# Mutating a nanobody against a TfoX N-terminal domain

The site on this TfoX N-terminal domain-containing protein from Paenibacillaceae posed a mixed chemical problem: a methionine and a phenylalanine lay among several lysines, beside a strand with backbone groups available for hydrogen bonding. A binder had to accommodate greasy and charged surfaces close together.

Target sequence: MSQHEQHYQEIGDHLSHTDSVVKGSMFGAKCLKINKKAFAMFYKEDMVFKLPVGNSADSLEGAATFEPSPGKQMKGWLRVPNAHAAQWDELSGAALQYVRSLTE

Starting nanobody (VHH): ELQLVESGGGLVQAGGSLTVSCAASGRTFSIVDMGWSRQAPGKERELVAGIEGGVDKFYADTVKGRFTISRDNAKNTLYLQMNSLKPEDTAMYYCAATRLISRTYEKEYWGQGTQVTVSG

Structure prediction before any mutation:
């Protein structure tokens, strides 16, 4: 397990203890869910977050709308490179709050 | 264990239609998500369509408007109706499902796939 995957797993473990977060999969990609809805994923050593339009993470260098295949964007999902792994804990919390607000 | 078996694949002309099915058996009562992915030769597997939490349907942009996902809960069967098929839709189509196996963990299950070939 890589350092970045280990960090992802630790985020998932923490949120499972402090909130009702479930560690699961989104059709081949590891993900974290709240109220049966994914809010974060681990993809090719990066994390991907479900965040509202205009979120501050859009400005992080290399962050971009998640595109698992060329030209095939998943709108509303922001891929944040592992160069910004220091921000992943905060972004996971923001994504959790956002998706929770949509499901309550 | 949960088992998933796909069927309904085949050869179809461009512009045609085809429905693929996924029959779920075993521990079906704890299924959370179901969906379809596909893999063309030499390419990575890609998400096509799914039903999240048993309710929310989603589609890849490349198939939106042409494909329709549905689920028959009484038969534990997932369907993908594919219309206006294109040669680039040629792929092995895999059914996937997730099942809650503990309070904090979902396990993902896959079928063996069904081949769809679209000739131009």
């Amino acid at each position: 397990m890589s350092q970045h995957e280990q960090h992802y797993q630790e985020i998932g473990d923490h949120l499972s203890h402090t909130d009702s977060v479930v560690k699961g999969s989104m059709f081949g990609a590891k993900c974290l869910k709240i109220n049966k809805k994914a809010f974060a994923m681990f993809y090719k050593e990066d994390m991907v977050f479900k965040l509202p339009v205009g979120n501050s993470a859009d400005s992080l260098e290399g962050a971009a709308t998640f595109e698992p295949s060329p030209g095939k964007q998943m709108k509303g999902w922001l891929r944040v490179p592992n160069a910004h792994a220091a921000q992943w804990d905060e972004l996971s919390g923001a994504a959790l709050q956002y998706v929770r607000s949509l499901t309550e | 264990e949960l088992q998933l078996v796909e069927s309904g694949g085949g050869l179809v002309q461009a512009g045609g239609s085809l429905t693929v099915s996924c029959a779920a058996s075993g521990r079906t009562f704890s299924i959370v998500d179901m969906g379809w992915s596909r893999q063309a030769p030499g390419k990575e597997r890609e998400l096509v369509a799914g039903i999240e939490g048993g309710v929310d349907k989603f589609y890849a942009d490349t198939v939106k408007g042409r494909f329709t996902i549905s689920r028959d809960n009484a038969k534990n069967t997932l369907y993908l109706q594919m219309n206006s098929l294109k040669p680039e839709d040629t792929a092995m189509y895999y059914c996937a499902a997730t099942r809650l196996i503990s309070r904090t963990y979902e396990k993902e299950y896959w079928g063996q796939g069904t081949q769809v070939t679209v000739s131009g």

Residues are numbered sequentially along each chain, not by an antibody scheme. All structures and outcomes here were computed, and none was measured in an experiment.

## Asp33 to Val

Of the starting design and the Asp33 to Val mutant, the better predicted binder was the starting design, by far. In CDR1, Asp33 had rested against target Phe27 and formed a salt bridge with target Lys33. The mutant could not be placed confidently on the target. Valine cannot pair with lysine, which probably contributed to the loss.

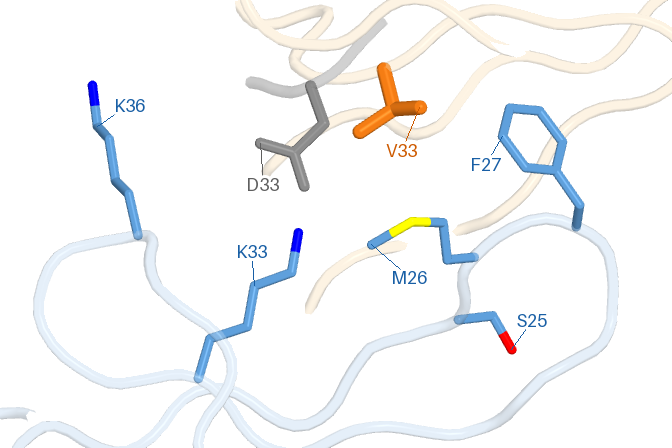
Binder Asp33 to Val near target Met26, Phe27 and Lys33, with the old side chain gray, the new one orange and target residues blue. Throughout, dashed lines are the polar contacts of just the one model drawn; the text counts only contacts that most of the models share.

## Leu100 to Ile

For Leu100 to Ile, predicted binding was lower than for the starting design. This CDR3 leucine had only grazed target Val22, and the mutant had no reliable bound arrangement. So slight a contact explained little, though isoleucine's branching next to the backbone may have disturbed the loop.

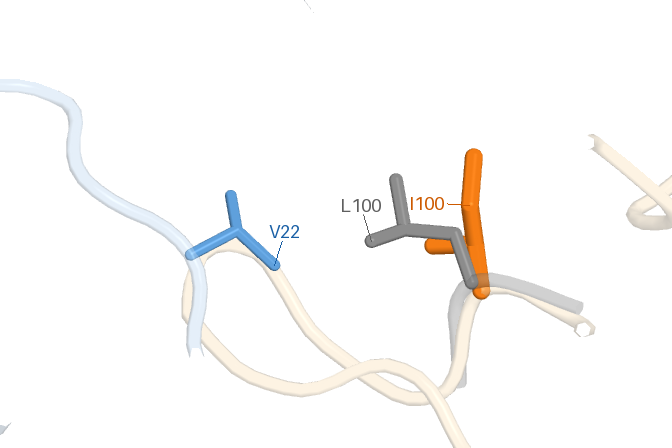
Binder Leu100 to Ile beside target Val22.

## Met34 to Trp and Ala96 to Thr

Engineered into the starting design, Met34 to Trp and Ala96 to Thr greatly loosened predicted binding. Met34 in CDR1 had brushed target Phe27, while Ala96 in CDR3 sat against that ring. No convincing complex emerged for the mutant. Both mutations added bulk and may have caused crowding, but their effects could not be separated.

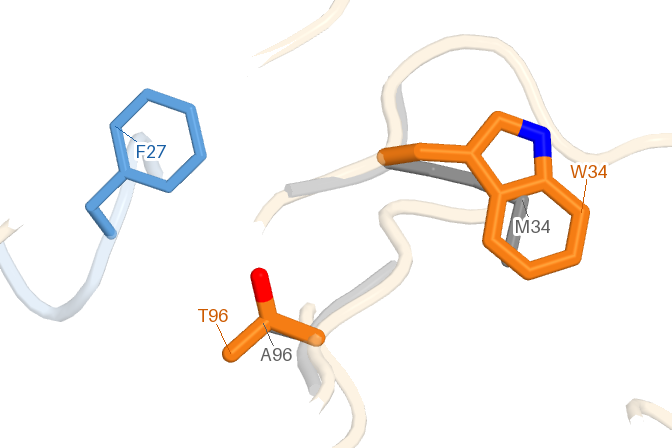
Binder Met34 to Trp and Ala96 to Thr, with target Phe27.

## Glu106 to Leu

The predicted effect of Glu106 to Leu on affinity was strongly beneficial. In CDR3, the glutamate had contacted target Val22, formed a salt bridge with target Lys33 and shared a backbone hydrogen bond with target Lys23. Leucine kept the backbone bond and lay against Lys33.

Elsewhere, binder Asp33 and Glu52 gained contact with target Met26, and Glu52 paired with target Lys33. Binder Glu44 lost its salt bridge to target Lys44, and binder Thr62 left target Lys72. Leucine may have suited the hydrocarbon stem of Lys33 while other acids satisfied its charge. This mutant became the best design so far.

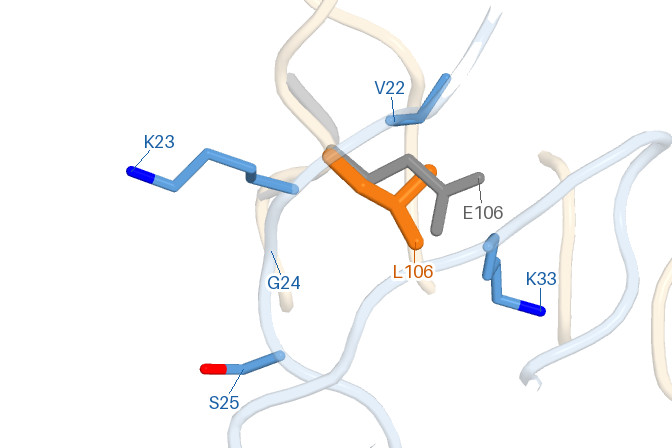
Binder Glu106 to Leu among target Val22, Lys23 and Lys33.

## Phe58 to Leu

Carrying Phe58 to Leu, the binder was essentially unchanged in predicted binding relative to the best design so far. The CDR2 phenylalanine had leaned on target Phe27, whereas leucine made no persistent contact. Binder Ala96 also lost touch with Phe27. These contacts seemed dispensable, and the mutation was not kept from this mutant.

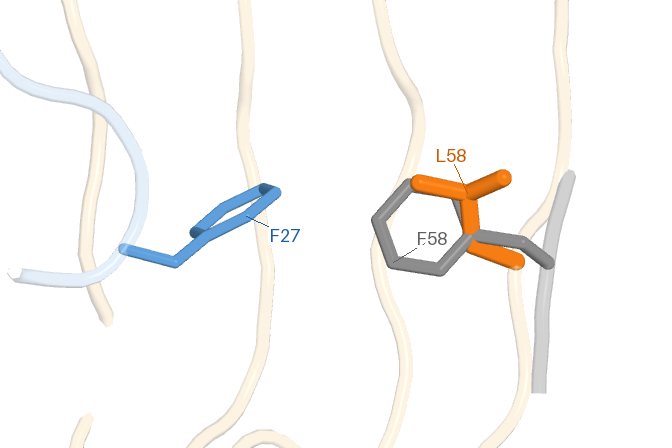
Binder Phe58 to Leu near target Phe27.

## Tyr105 to Asp

Between the best design so far and the Tyr105 to Asp mutant, the former was predicted to bind far better. The CDR3 tyrosine had covered target Lys23 and Gly24, and with aspartate the binder's placement became uncertain. A short carboxylate apparently could not replace a broad ring, even beside a lysine.

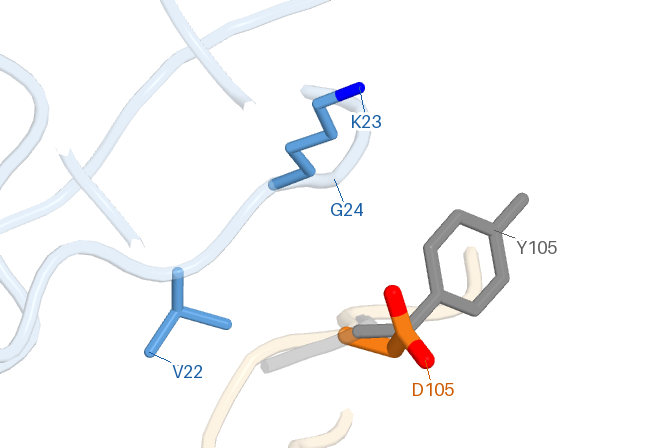
Binder Tyr105 to Asp alongside target Val22, Lys23 and Gly24.

## Phe29 to Asp

With Phe29 to Asp, modelled binding was higher, and the mutation was carried forward alongside Leu106. Neither residue at this CDR1 position made lasting contact with the target, so contacts did not explain the gain. An altered loop shape or longer-range attraction to the lysine-rich site remained possibilities.

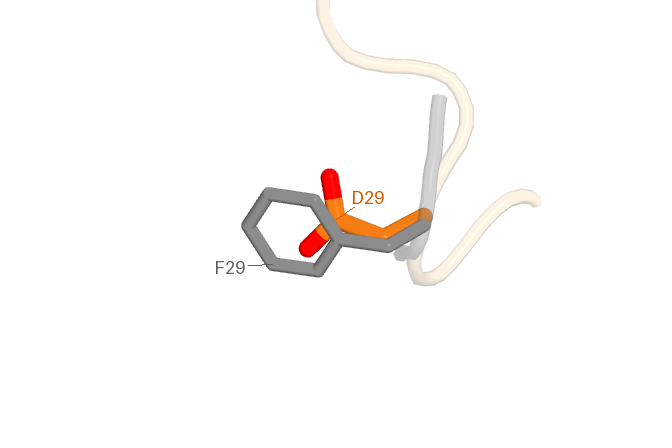
Binder Phe29 to Asp, with no target residue close enough to be drawn.

## Thr104 to Asp

Introduced into the best design so far, Thr104 to Asp sharply weakened predicted binding. Both residues at this CDR3 position touched target Ser16 and shared a backbone hydrogen bond with target Lys23, so the contacts offered no explanation. Aspartate may have paid more to shed water, or been less suited to an extended backbone.

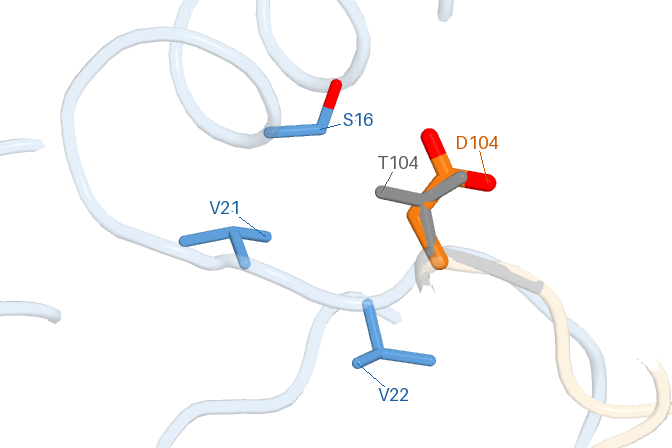
Binder Thr104 to Asp near target Ser16, Val21 and Val22.

## Val32 to Glu and Phe58 to Leu

The computed effect on affinity of Val32 to Glu with Phe58 to Leu was beneficial. In CDR1, Val32 had lain against target Lys36; glutamate preserved that contact and added a salt bridge to target Lys33. Leu58 only skimmed target Phe27, where phenylalanine had made fuller contact. Binder Asp33 gained contact with Phe27 as binder Ala96 lost it, and binder Glu52 gave up its bridge to Lys33.

Because Phe58 to Leu alone had been neutral in an earlier background, Glu32 was the likelier source of the gain. Both mutations joined the best design so far.

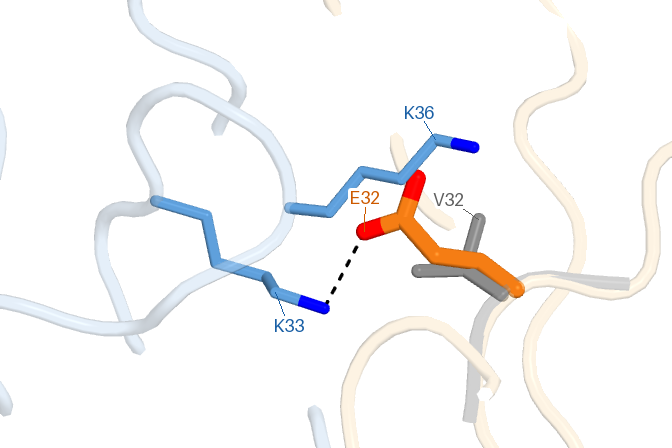
Binder Val32 to Glu with target Lys33 and Lys36.

## Gly50 to Trp

Carrying Gly50 to Trp, the binder was severely impaired in predicted binding relative to the best design so far. The CDR2 glycine had scarcely reached target Phe27. Tryptophan pressed against it, and binder Leu106 gained contact with target Val22. However, binder Asp33 lost its contacts with target Met26 and Phe27, and binder Thr98 also parted from Met26. The large ring probably displaced the target loop.

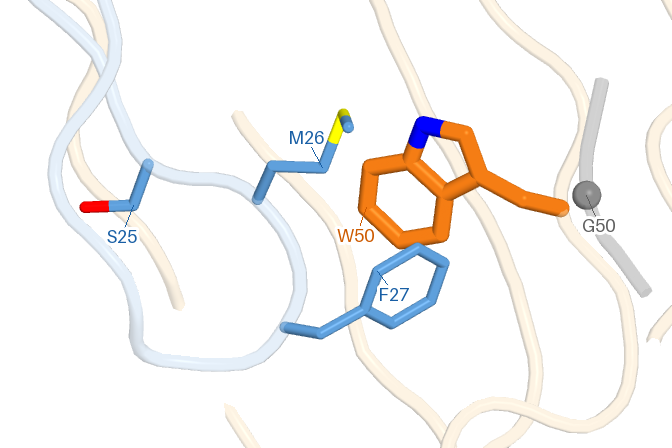
Binder Gly50 to Trp beside target Ser25, Met26 and Phe27.

## Gly53 to Lys and Arg103 to Phe

Against the mutant with Gly53 to Lys and Arg103 to Phe, the best design so far was much the better predicted binder. Gly53 in CDR2 had made marginal contact with target Lys36, as had Arg103 in CDR3 with target Val22. The mutant gave no trustworthy complex. Repulsion between lysines was plausible, but either mutation could have been responsible.

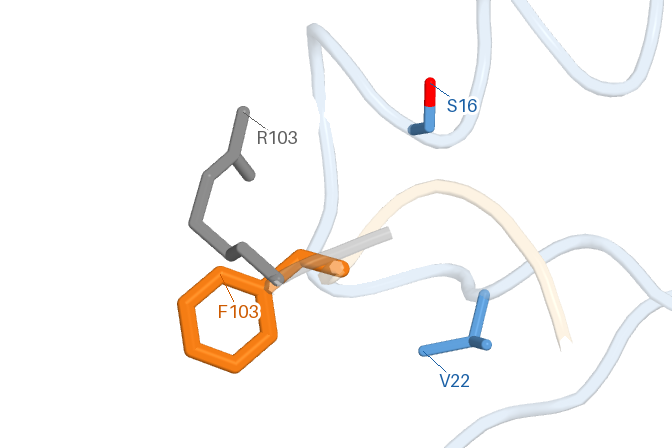
Binder Arg103 to Phe near target Ser16 and Val22, with the mutant laid onto the earlier design's pose.

## Leu106 to Glu

For the reversion Leu106 to Glu, predicted binding was far lower. Glutamate retained the backbone bond to target Lys23, touched target Gly24 and replaced leucine's packing against target Lys33 with a salt bridge. Binder Glu32 moved its own bridge from Lys33 to target Lys36, no longer nestling against that side chain, and binder Asp33 lost target Met26. Another acid at Lys33 appeared to compete with a more favorable arrangement.

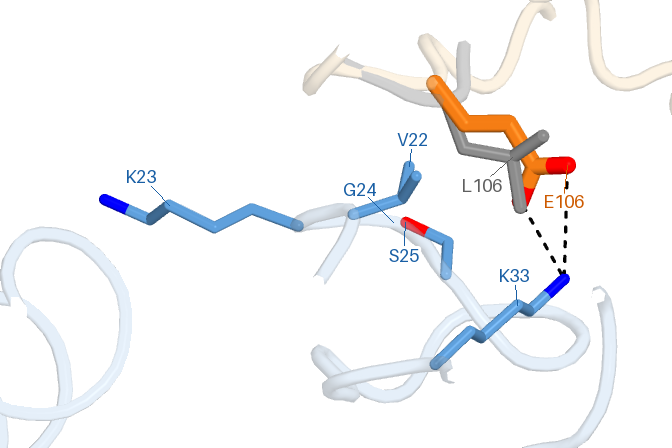
Binder Leu106 to Glu among target Lys23, Gly24 and Lys33.

## Leu106 to Ile

Built into the best design so far, Leu106 to Ile greatly loosened modelled binding. Leucine had held the backbone of target Lys23 and rested on target Lys33, but the isoleucine mutant could not be positioned with confidence. Hydrophobicity alone was evidently insufficient, and the position of the branch probably mattered.

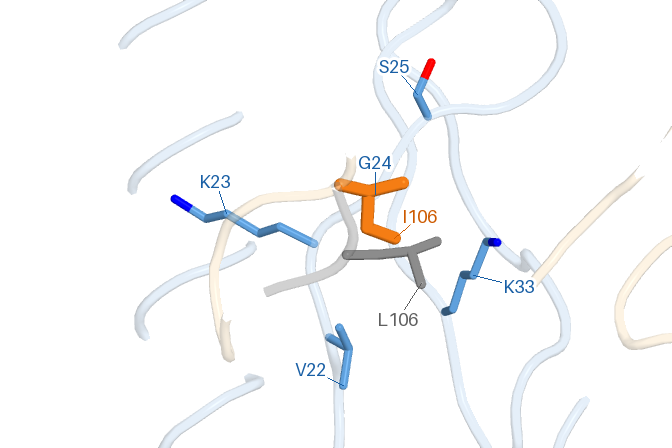
Binder Leu106 to Ile with target Val22, Lys23 and Lys33.

## Asp33 to Gln

The expected effect of Asp33 to Gln on affinity was strongly detrimental. Aspartate had contacted target Met26 and Phe27 while pairing with target Lys33; the mutant's binding geometry was unresolved. Since polar glutamine and nonpolar valine both fared badly, this position seemed to need a compact, negatively charged side chain.

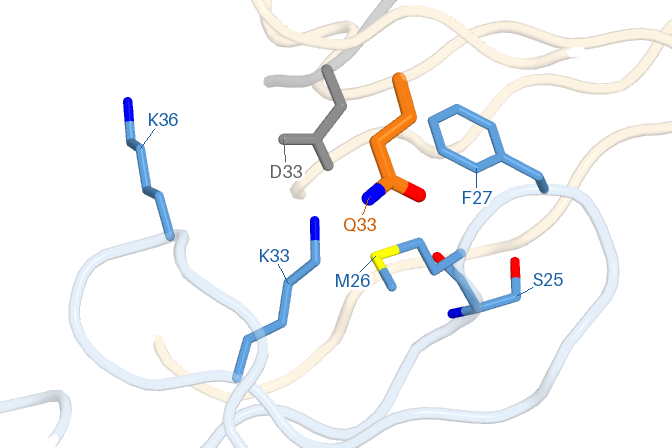
Binder Asp33 to Gln near target Met26, Phe27 and Lys33.

## Gly35 to Phe

Bearing Gly35 to Phe, the binder was predicted to bind far less well than the best design so far. The CDR1 glycine had only a glancing contact with target Phe27, whereas phenylalanine met both that ring and target Met26. Binder Glu108 gained a hydrogen bond to the Met26 backbone, but it and binder Asp33 stopped packing against Phe27, and binder Thr98 lost Met26. The added ring likely took space the target loop needed.

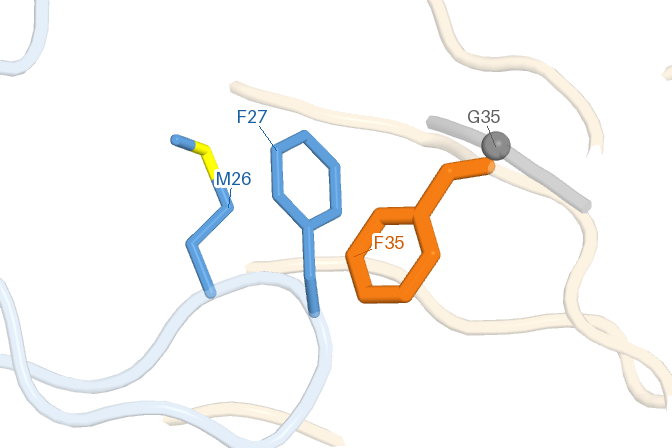
Binder Gly35 to Phe beside target Met26 and Phe27.

## Leu100 to Asn

Of the best design so far and the Leu100 to Asn mutant, neither was clearly the better predicted binder. Leucine by now sat against target Val22, which asparagine hardly reached. That contact seemed to contribute little, suggesting that isoleucine's earlier penalty came from its shape. Leucine was retained.

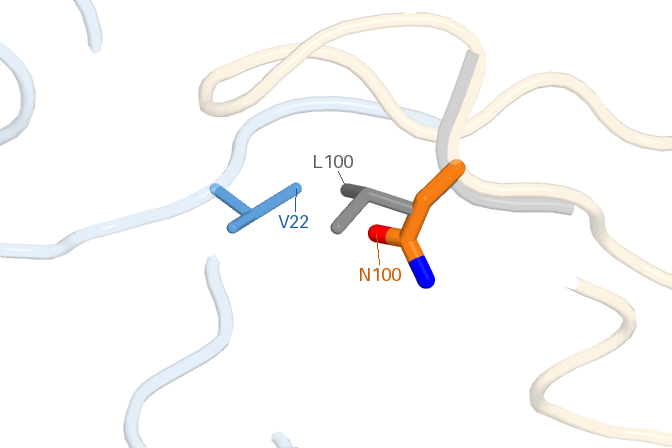
Binder Leu100 to Asn beside target Val22.

## The final design and what this target wants

The best design overall carried Phe29 to Asp, Val32 to Glu, Phe58 to Leu and Glu106 to Leu, and was predicted to bind far better than the start, in a confidently modelled complex.

Final sequence: ELQLVESGGGLVQAGGSLTVSCAASGRTDSIEDMGWSRQAPGKERELVAGIEGGVDKLYADTVKGRFTISRDNAKNTLYLQMNSLKPEDTAMYYCAATRLISRTYLKEYWGQGTQVTVSG

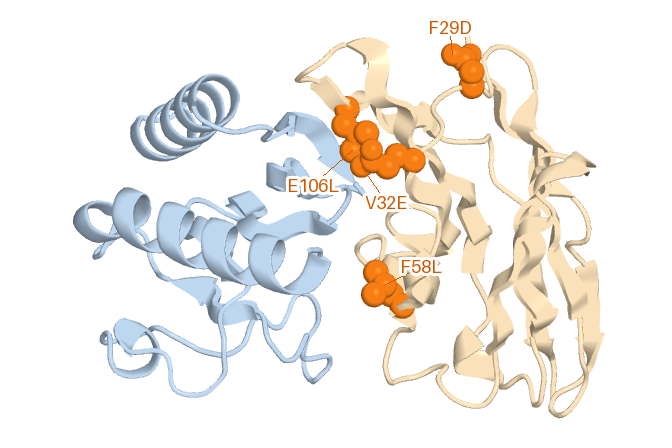
The whole final complex, with the target pale blue, the binder pale orange and side chains that differ from the start as orange spheres.

The predictions favored a binder that left room for target Met26 and Phe27. Binder Asp33 and Glu108 touched both, Glu52 and Thr98 flanked the methionine, and framework Leu47 and Trp110 met the ring, although of these only Asp33 was varied. Acids met the target's lysines: binder Glu32 and the short Asp33 at Lys33, and binder Glu52 and Asp56 at Lys37. Binder Asp29 was favored without direct contact.

In CDR3, the predictions favored threonine at 104 and leucine at 106, both hydrogen-bonded through their backbones to target Lys23, with tyrosine between them. Binder position 58 tolerated leucine, and 100 tolerated asparagine.

The changes to avoid in the binder, by these predictions, were large aromatics in place of Gly35 or Gly50, neutral replacements for Asp33, isoleucine at 100 or 106, and acids at 104 to 106, despite the lysines nearby.